Designing a nanobody against an HK97-gp10 family protein

The target was an HK97-gp10 family putative phage morphogenesis protein from Anaerotignum faecicola, possibly a single domain of it: MAKLTFTGLDGYIAQLEKLRQSADGITKKALYEGAGVTADEIRSAVEALPTDNDRSAGHYLKGITDEQKAALAKGLGVAPFQSEGDRIDTLVGFTGYSDIQTPKYPQGQPLALIARIAESGTSFSQKTPFVRKALKTAKPKAEAEMKKVFETEIKRTMKG

The starting binder was a 117-residue nanobody: QVQLVESGGGLVQAGGSLRLSCAASGIHFILADMAWYRQDPGKQRALVARISNFGKTNYDDSVKGRFTISRDNAKNTVHLQMNSLKPEDTAVYYCNAYVPFLDENYWGQGTQVTVSS

Folding the sequences together gives this model.
């Protein structure tokens, strides 16, 4: 699981409250759009993961298998946002199990394990910090989208 | 505009199987909890199965072991695999999306499932 933190929204919320508007609905819409943009970036990062299906003894792995990558693509999730002061936090991660059975995981490899292997690598595999990179790319896009939602609604409220 | 489009319904013999599919557009699918509901004539819609955005499932007791809900976040689809069908399973089945961020529910048009004896 990775934590996303957004800041700078409390000024917009205060503006809406001063205009005698309920900020709750607009804040929910802004967070929804920001989380959506973030989820799109992480999904794209999964699609771009390098893969390596060669499990020969001694082979250094350049990536997870194609099957593991497909399982990650299906299992991405974003938790509901939590607000604390001017900070808004959410969790992004992979939960549940794949259908990929191994001797250690006869019911299926956990998706969190597959994501950690890709992100951090192992002694025998290359790391690809795809979540960290995707979050870095997503943050300014998500903030821009959230600001756009607030600014649009504040302008509409001031006109009316 | 949110659209939920169901497919896969139809007529099947008792003991048979059907796979319902629902394609979602106009929402951020991975932020939605998805579900299948059924509606009998003159009754309110009743939950059959649900799957959270993280993949946690819940089933009505009457379908446990026979029905499986699943989701494909890459294709924005949710499915209901319906095995060992009984005449009592005959109903209109609706796809539902609940977006917790918005506290909003969206519904498909429904698909008829008819199980003959």
């Amino acid at each position: 699981m990775a934590k996303l933190t957004f800041t700078g929204l409390d000024g917009y919320i205060a503006q809406l409250e001063k205009l005698r508007q309920s900020a709750d609905g607009i804040t929910k819409k802004a967070l929804y759009e920001g989380a959506g943009v973030t989820a799109d970036e992480i999904r794209s990062a999964v699609e771009a993961l390098p893969t390596d299906n060669d499990r020969s003894a001694g082979h250094y792995l350049k990536g997870i298998t194609d099957e593991q990558k497909a399982a990650l693509a299906k299992g991405l999730g974003v938790a509901p946002f939590q607000s604390e002061g001017d900070r808004i936090d959410t969790l992004v991660g992979f939960t549940g199990y794949s259908d990929i059975q191994t001797p250690k995981y006869p019911q299926g490899q956990p998706l969190a394990l597959i994501a950690r292997i890709a992100e951090s690598g192992t002694s025998f595999s290359q790391k690809t910090p795809f979540v960290r990179k995707a979050l870095k790319t997503a943050k300014p896009k998500a903030e821009a989208e959230m600001k756009k939602v607030f600014e649009t609604e504040i302008k509409r409220t001031m006109k009316g | 505009q949110v659209q939920l489009v169901e497919s896969g319904g139809g007529l099947v013999q008792a003991g048979g199987s059907l796979r319902l599919s629902c394609a979602a557009s106009g929402i951020h699918f991975i932020l939605a909890d998805m579900a299948w509901y059924r509606q009998d004539p003159g009754k309110q819609r009743a939950l059959v199965a649900r799957i959270s955005n993280f993949g946690k499932t819940n089933y009505d007791d009457s379908v446990k072991g026979r029905f499986t809900i699943s989701r494909d976040n890459a294709k924005n689809t949710v499915h209901l695999q319906m095995n060992s069908l009984k005449p009592e399973d005959t109903a209109v089945y609706y796809c539902n999306a609940y977006v917790p961020f918005l506290d909003e529910n969206y519904w498909g048009q429904g698909t008829q499932v008819t199980v003959s004896s």

The site comprised a helical stretch of the target around Tyr32 and a neighbouring loop running from Leu76 to Phe81. Residues were numbered sequentially along each chain, not by an antibody scheme. All structures and outcomes were computed, not measured. Each round changed the working design, meaning the best binder so far.

In the first round, the binder with Phe54Leu/Phe101Glu was predicted to bind less avidly than the starting design, which was kept. In CDR2, Phe54 had rested on target Met1, Gly77 to Ala79 and Thr95, whereas leucine only grazed Val78. In CDR3, Phe101 had lain among target Leu31, Tyr32, Ala35, Pro80 and Phe81, and glutamate retained just Tyr32. A charge probably suited this greasy patch poorly.

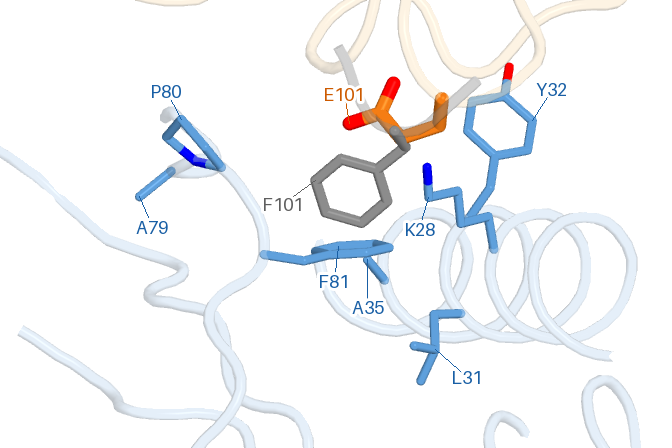
Phe101Glu near target Leu31, Tyr32 and Phe81, with the old side chain gray, the new one orange and target residues blue. Dashes in these pictures mark polar contacts in a single prediction; the text goes by what most predictions agree on, which may be fewer bonds.

Predicted affinity for Ile27Thr/Phe54Arg went down sharply, and the pair was dropped. Ile27, in CDR1, had only brushed target Tyr32, while Phe54 had covered part of the target loop. Both replacements were more polar, but no reliable complex emerged to show which mattered.

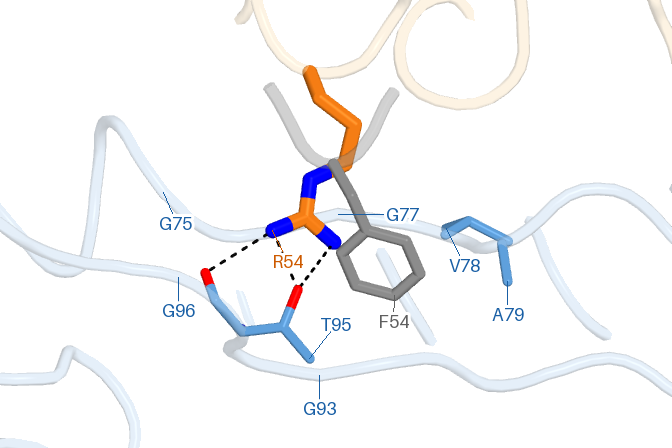
Phe54Arg beside target Val78, Ala79 and Thr95.

Incorporating His28Pro/Phe101Ile greatly reduced predicted affinity, so the working design stood. His28, in CDR1, had hydrogen-bonded to target Glu33 and, through its backbone, to Tyr32. Proline lacks a backbone NH and a polar side chain, and isoleucine lacks the broad ring of Phe101. Either might explain why the binder found no convincing placement.

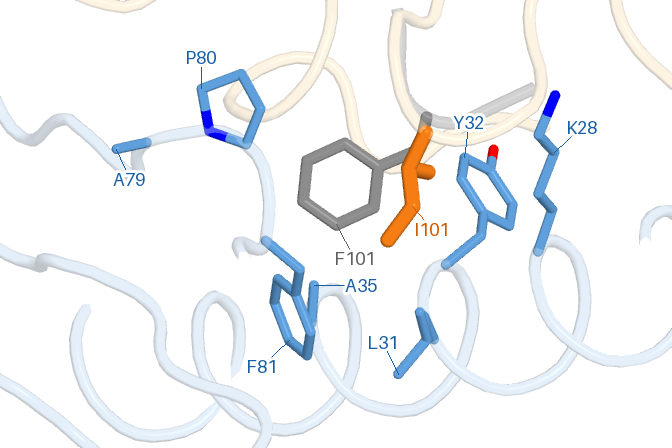
Phe101Ile beside target Leu31, Tyr32 and Phe81.

Leu31Val/Asn53Gln pushed predicted binding far downward and was discarded. The binder's Leu31, in CDR1, had touched target Tyr32, Ala35 and Val78, and Asn53, in CDR2, had hydrogen-bonded to the Val78 backbone. Valine may have been too short, or glutamine misaligned, though the modelled complex was too uncertain to tell.

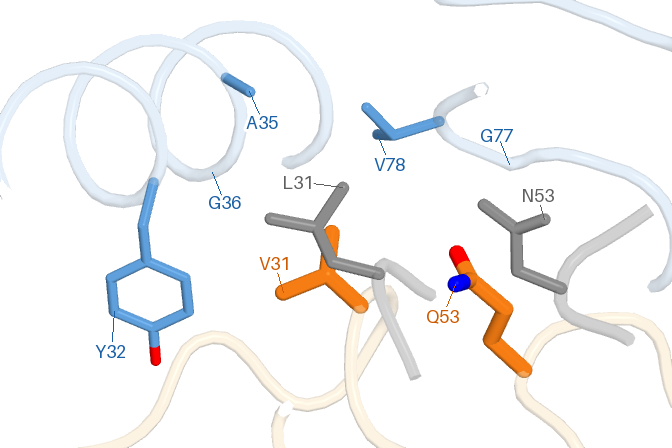
Leu31Val/Asn53Gln near target Tyr32, Ala35 and Val78.

With Phe54Gln/Leu102Trp, the binder was expected to bind much less tightly, and neither change was kept. Leu102, in CDR3, had fitted against target Lys29 and Tyr32, where tryptophan may have been too bulky. Glutamine also removed the ring at binder position 54. No dependable new contacts could be read.

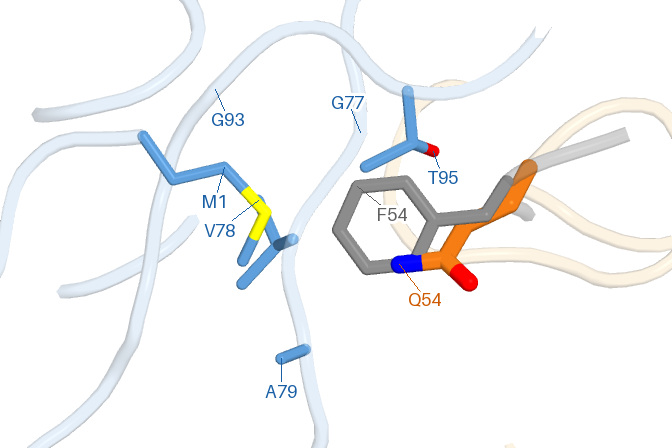
Phe54Gln beside target Val78, Ala79 and Thr95.

With Leu31Tyr/Asn53Thr, predicted binding improved, and this became the working design. Tyr31 kept the leucine's contacts, reached target Phe81 and hydrogen-bonded to target Thr90, so both its ring and its hydroxyl found partners. Thr53 preserved the bond to the target's Val78 backbone and added packing there. Meanwhile, binder Phe101 traded target Tyr32 and Ala35 for Lys28.

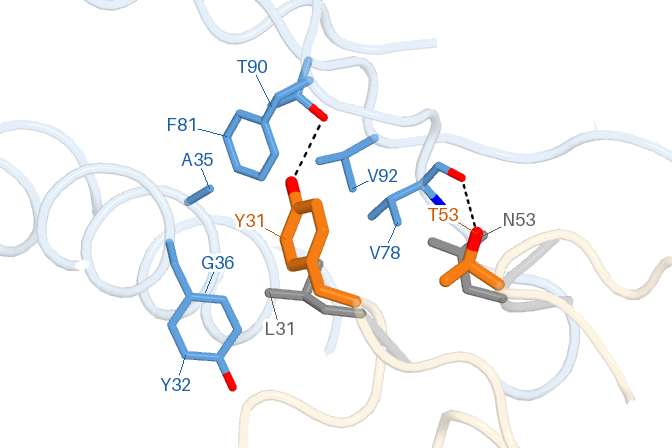
Leu31Tyr/Asn53Thr near target Tyr32, Val78, Phe81 and Thr90.

The binder with Ile30Phe/Val99Ile was predicted to bind more avidly than the working design and replaced it. In CDR1, Phe30 kept the isoleucine's contacts with target Ala39, Leu76 and Val78, and exchanged Gly77 for Arg43. In CDR3, Ile99 leaned on target Tyr32 as valine had. The binder's framework residues Asn73 and Asn76 gained hydrogen bonds to Arg43, although Thr53 lost its bond to Val78. The larger side chains may have filled the interface better.

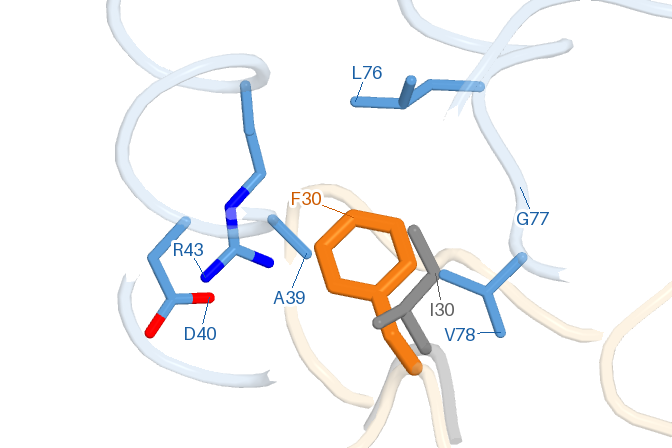
Ile30Phe among target Ala39, Arg43, Leu76 and Val78.

Predicted affinity for Phe30Val/Thr53Ile went down, so the pair was rejected. Ile53 gained packing against target Val78 and Pro80, but Val30 retained only Val78, and binder Asn73 lost its bond to target Arg43. Valine was probably too small to span the helix and the loop.

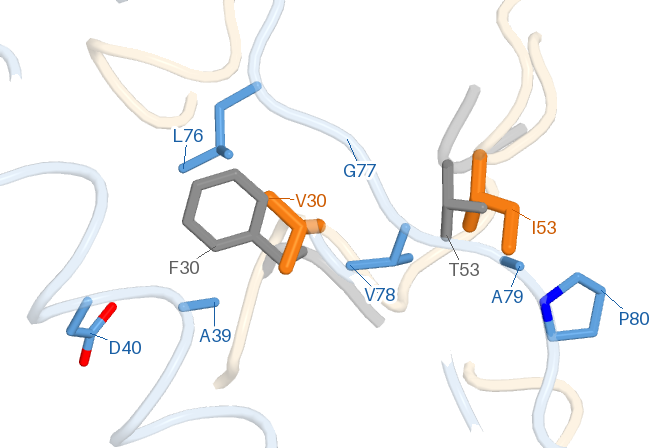
Phe30Val/Thr53Ile near target Ala39, Leu76, Val78 and Pro80.

Incorporating Phe101Lys/Leu102Phe cut predicted affinity steeply, and the working design remained. Phe101 had contacted target Lys28, Leu31 and Phe81, and Leu102 had lain against Lys28, Lys29 and Tyr32. A positive charge near those lysines, or a rigid ring replacing leucine, could explain the lack of a trustworthy complex.

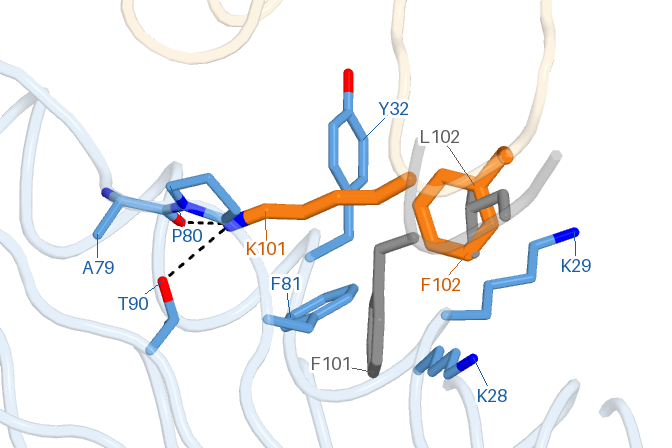
Phe101Lys/Leu102Phe near target Lys28, Lys29, Tyr32 and Phe81.

Thr53Leu/Phe54Ser pushed predicted binding upward and was carried forward. Thr53 had been only skimming target Val78, whereas leucine reached Pro80, a natural nonpolar partner. Phe54 had by then retained only target Ala79, and serine made no lasting contact. Binder Phe30 also picked up target Gly77. The ring at position 54 thus seemed dispensable in this setting.

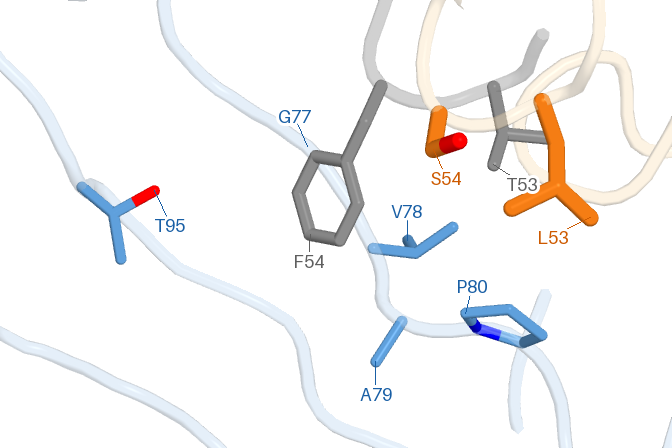
Thr53Leu/Phe54Ser beside target Val78, Ala79 and Pro80.

With His28Arg/Phe30Ile, the binder was expected to bind about as tightly, and the working design was retained. Arg28 kept the backbone bond to target Tyr32, bonded to the Gly36 backbone and formed salt bridges with Glu33 and Asp40. However, Ile30 and binder Asn76 no longer reached target Arg43. Gains and losses may have cancelled.

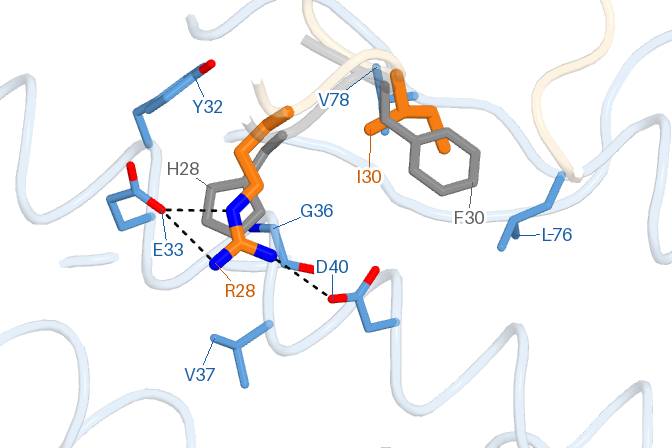
His28Arg/Phe30Ile near target Glu33, Asp40, Leu76 and Val78.

With Ile27Leu/Leu102Met, predicted binding was essentially unaffected, and the pair was not adopted. Leu27 brushed target Tyr32 as lightly as isoleucine had. Met102 reproduced the leucine's contacts with target Lys28, Lys29 and Tyr32, plausibly because it was flexible and similar in size.

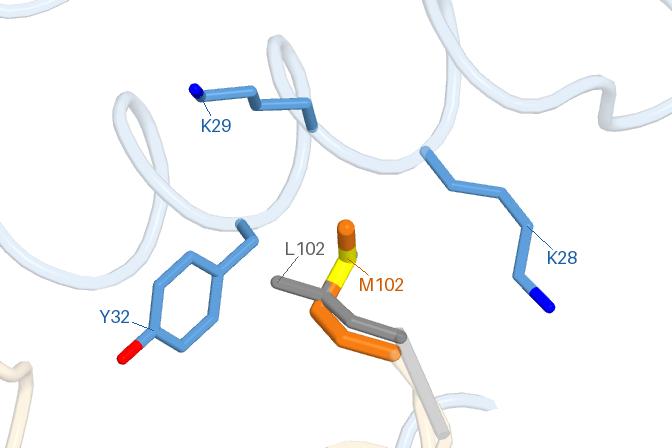
Leu102Met against target Lys28, Lys29 and Tyr32.

The binder with Ile27Trp/Leu102Ile was predicted to bind far less avidly than the working design, which stayed. No credible complex was obtained. Tryptophan added bulk where Ile27 had scarcely met the target, and isoleucine's branch near the backbone may have spoiled the fit that Leu102 had against the helix.

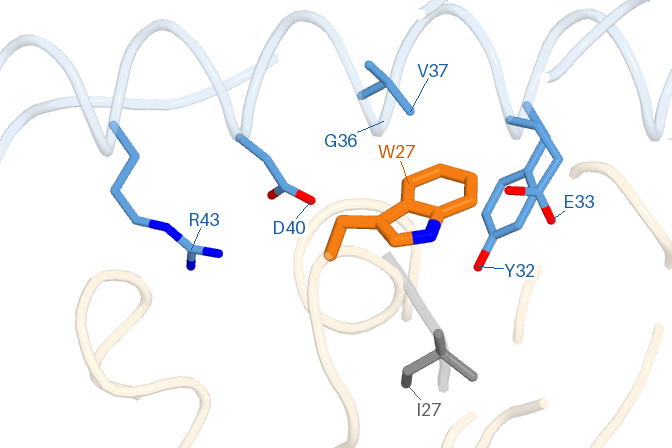
Ile27Trp, laid onto the earlier design's pose, near target Tyr32, Glu33 and Gly36.

Predicted affinity for Tyr31Met/Phe101Tyr went down, and the pair was set aside. Met31 held only target Tyr32 and Val78, giving up the Thr90 hydrogen bond. Tyr101 bonded to the target's Val78 backbone but left Lys28, Leu31 and Ile88. Binder Phe30 also lost much of its packing, suggesting that these aromatic residues were seated interdependently.

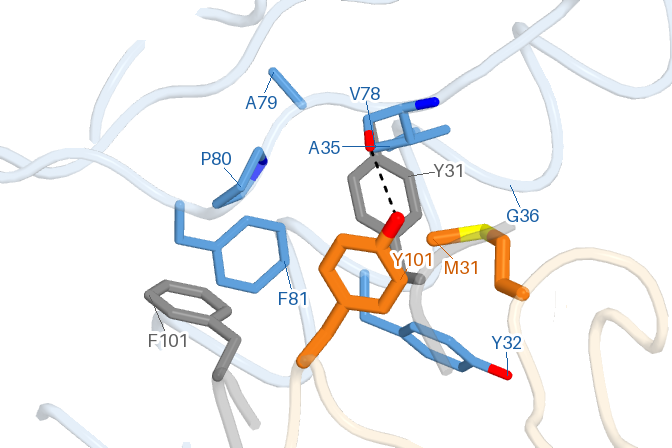
Tyr31Met/Phe101Tyr near target Tyr32, Val78 and Phe81.

Incorporating Tyr31Phe/Phe101Leu greatly reduced predicted affinity, and it too was dropped. Phe31, lacking the hydroxyl, lost target Thr90 and Phe81. Leu101 touched target Tyr32 and Phe81 but no longer Lys28, Leu31 or Ile88, and binder Leu53 came off target Pro80. Nonpolar character alone was apparently not enough.

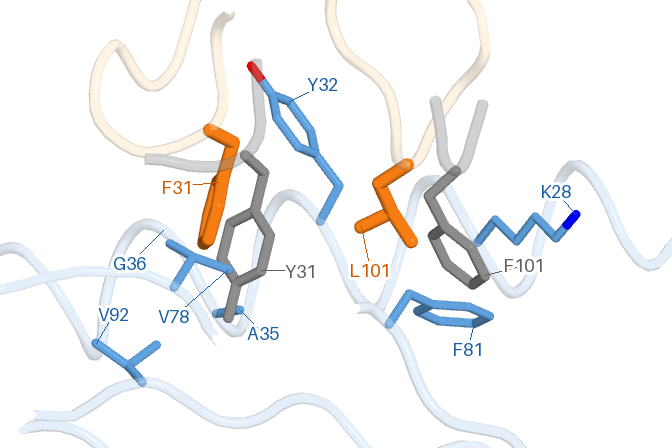
Tyr31Phe/Phe101Leu near target Lys28, Tyr32, Val78 and Phe81.

Ile99Leu/Leu102Trp pushed predicted binding far downward, leaving the working design in place. Both original residues had rested on target Tyr32, and the variant could not be placed with confidence. Trp102 had now accompanied a large loss twice, which suggested crowding, although it was never tested alone.

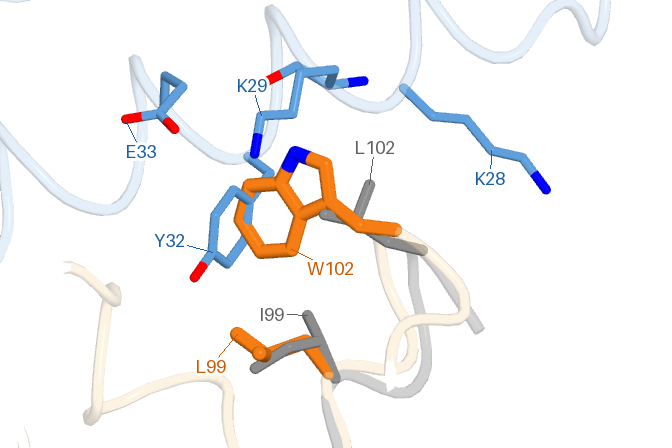
Ile99Leu/Leu102Trp, laid onto the earlier design's pose, near target Lys28, Lys29 and Tyr32.

With Phe30Ile/Tyr31Leu, the binder was expected to bind much less tightly, and the pair was rejected. These reversions cost position 30 its contacts with target Arg43 and Gly77, and position 31 those with Gly36, Phe81 and Thr90. Ile30 had been tolerated alongside Arg28, so losing the tyrosine probably mattered, though arginine may have masked a cost earlier.

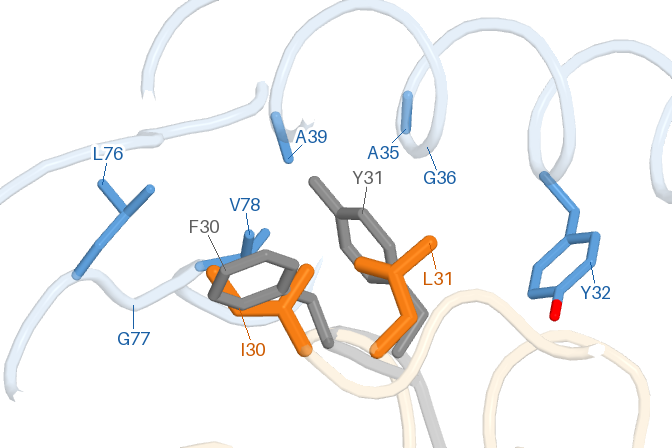
Phe30Ile/Tyr31Leu near target Tyr32, Ala35, Ala39 and Val78.

The best design came from the tenth round and differed from the start by Ile30Phe/Leu31Tyr/Asn53Leu/Phe54Ser/Val99Ile. It had a confidently modelled interface and was predicted to bind far better than the starting nanobody.

Its sequence was: QVQLVESGGGLVQAGGSLRLSCAASGIHFFYADMAWYRQDPGKQRALVARISLSGKTNYDDSVKGRFTISRDNAKNTVHLQMNSLKPEDTAVYYCNAYIPFLDENYWGQGTQVTVSS

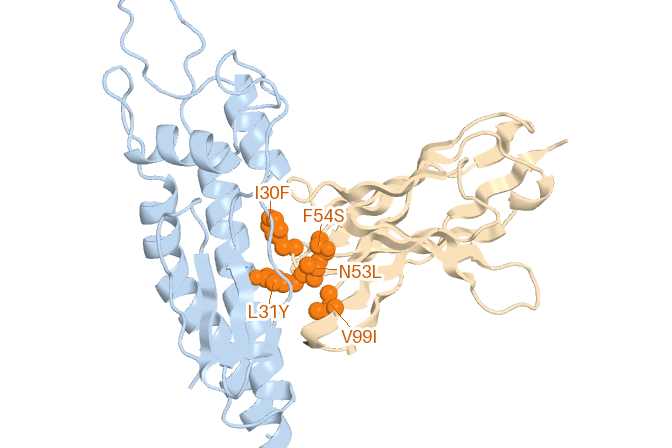
The final complex, with the target pale blue, the binder pale orange and side chains differing from the start as orange spheres.

The predictions favored aromatic residues at the heart of the binder's interface: Phe30 between target Ala39, Arg43 and the loop, Tyr31 reaching from target Tyr32 to Thr90, and Phe101 against target Leu31, Phe81 and Ile88. Around these, they favored medium-sized nonpolar side chains, with Leu53 on target Pro80, Ile99 on target Tyr32, and leucine or methionine at binder position 102. Polar anchors came from histidine, or possibly arginine, at binder position 28 facing target Glu33, and from framework Asn73 and Asn76 facing target Arg43. Binder position 54 could be as small as serine alongside Leu53.

The predictions disfavored replacing Tyr31 or Phe101, and disfavored proline at binder position 28, valine at 30, threonine or tryptophan at 27, and rings or isoleucine at 102. Because every round paired two changes, these preferences remained inferences about the individual positions.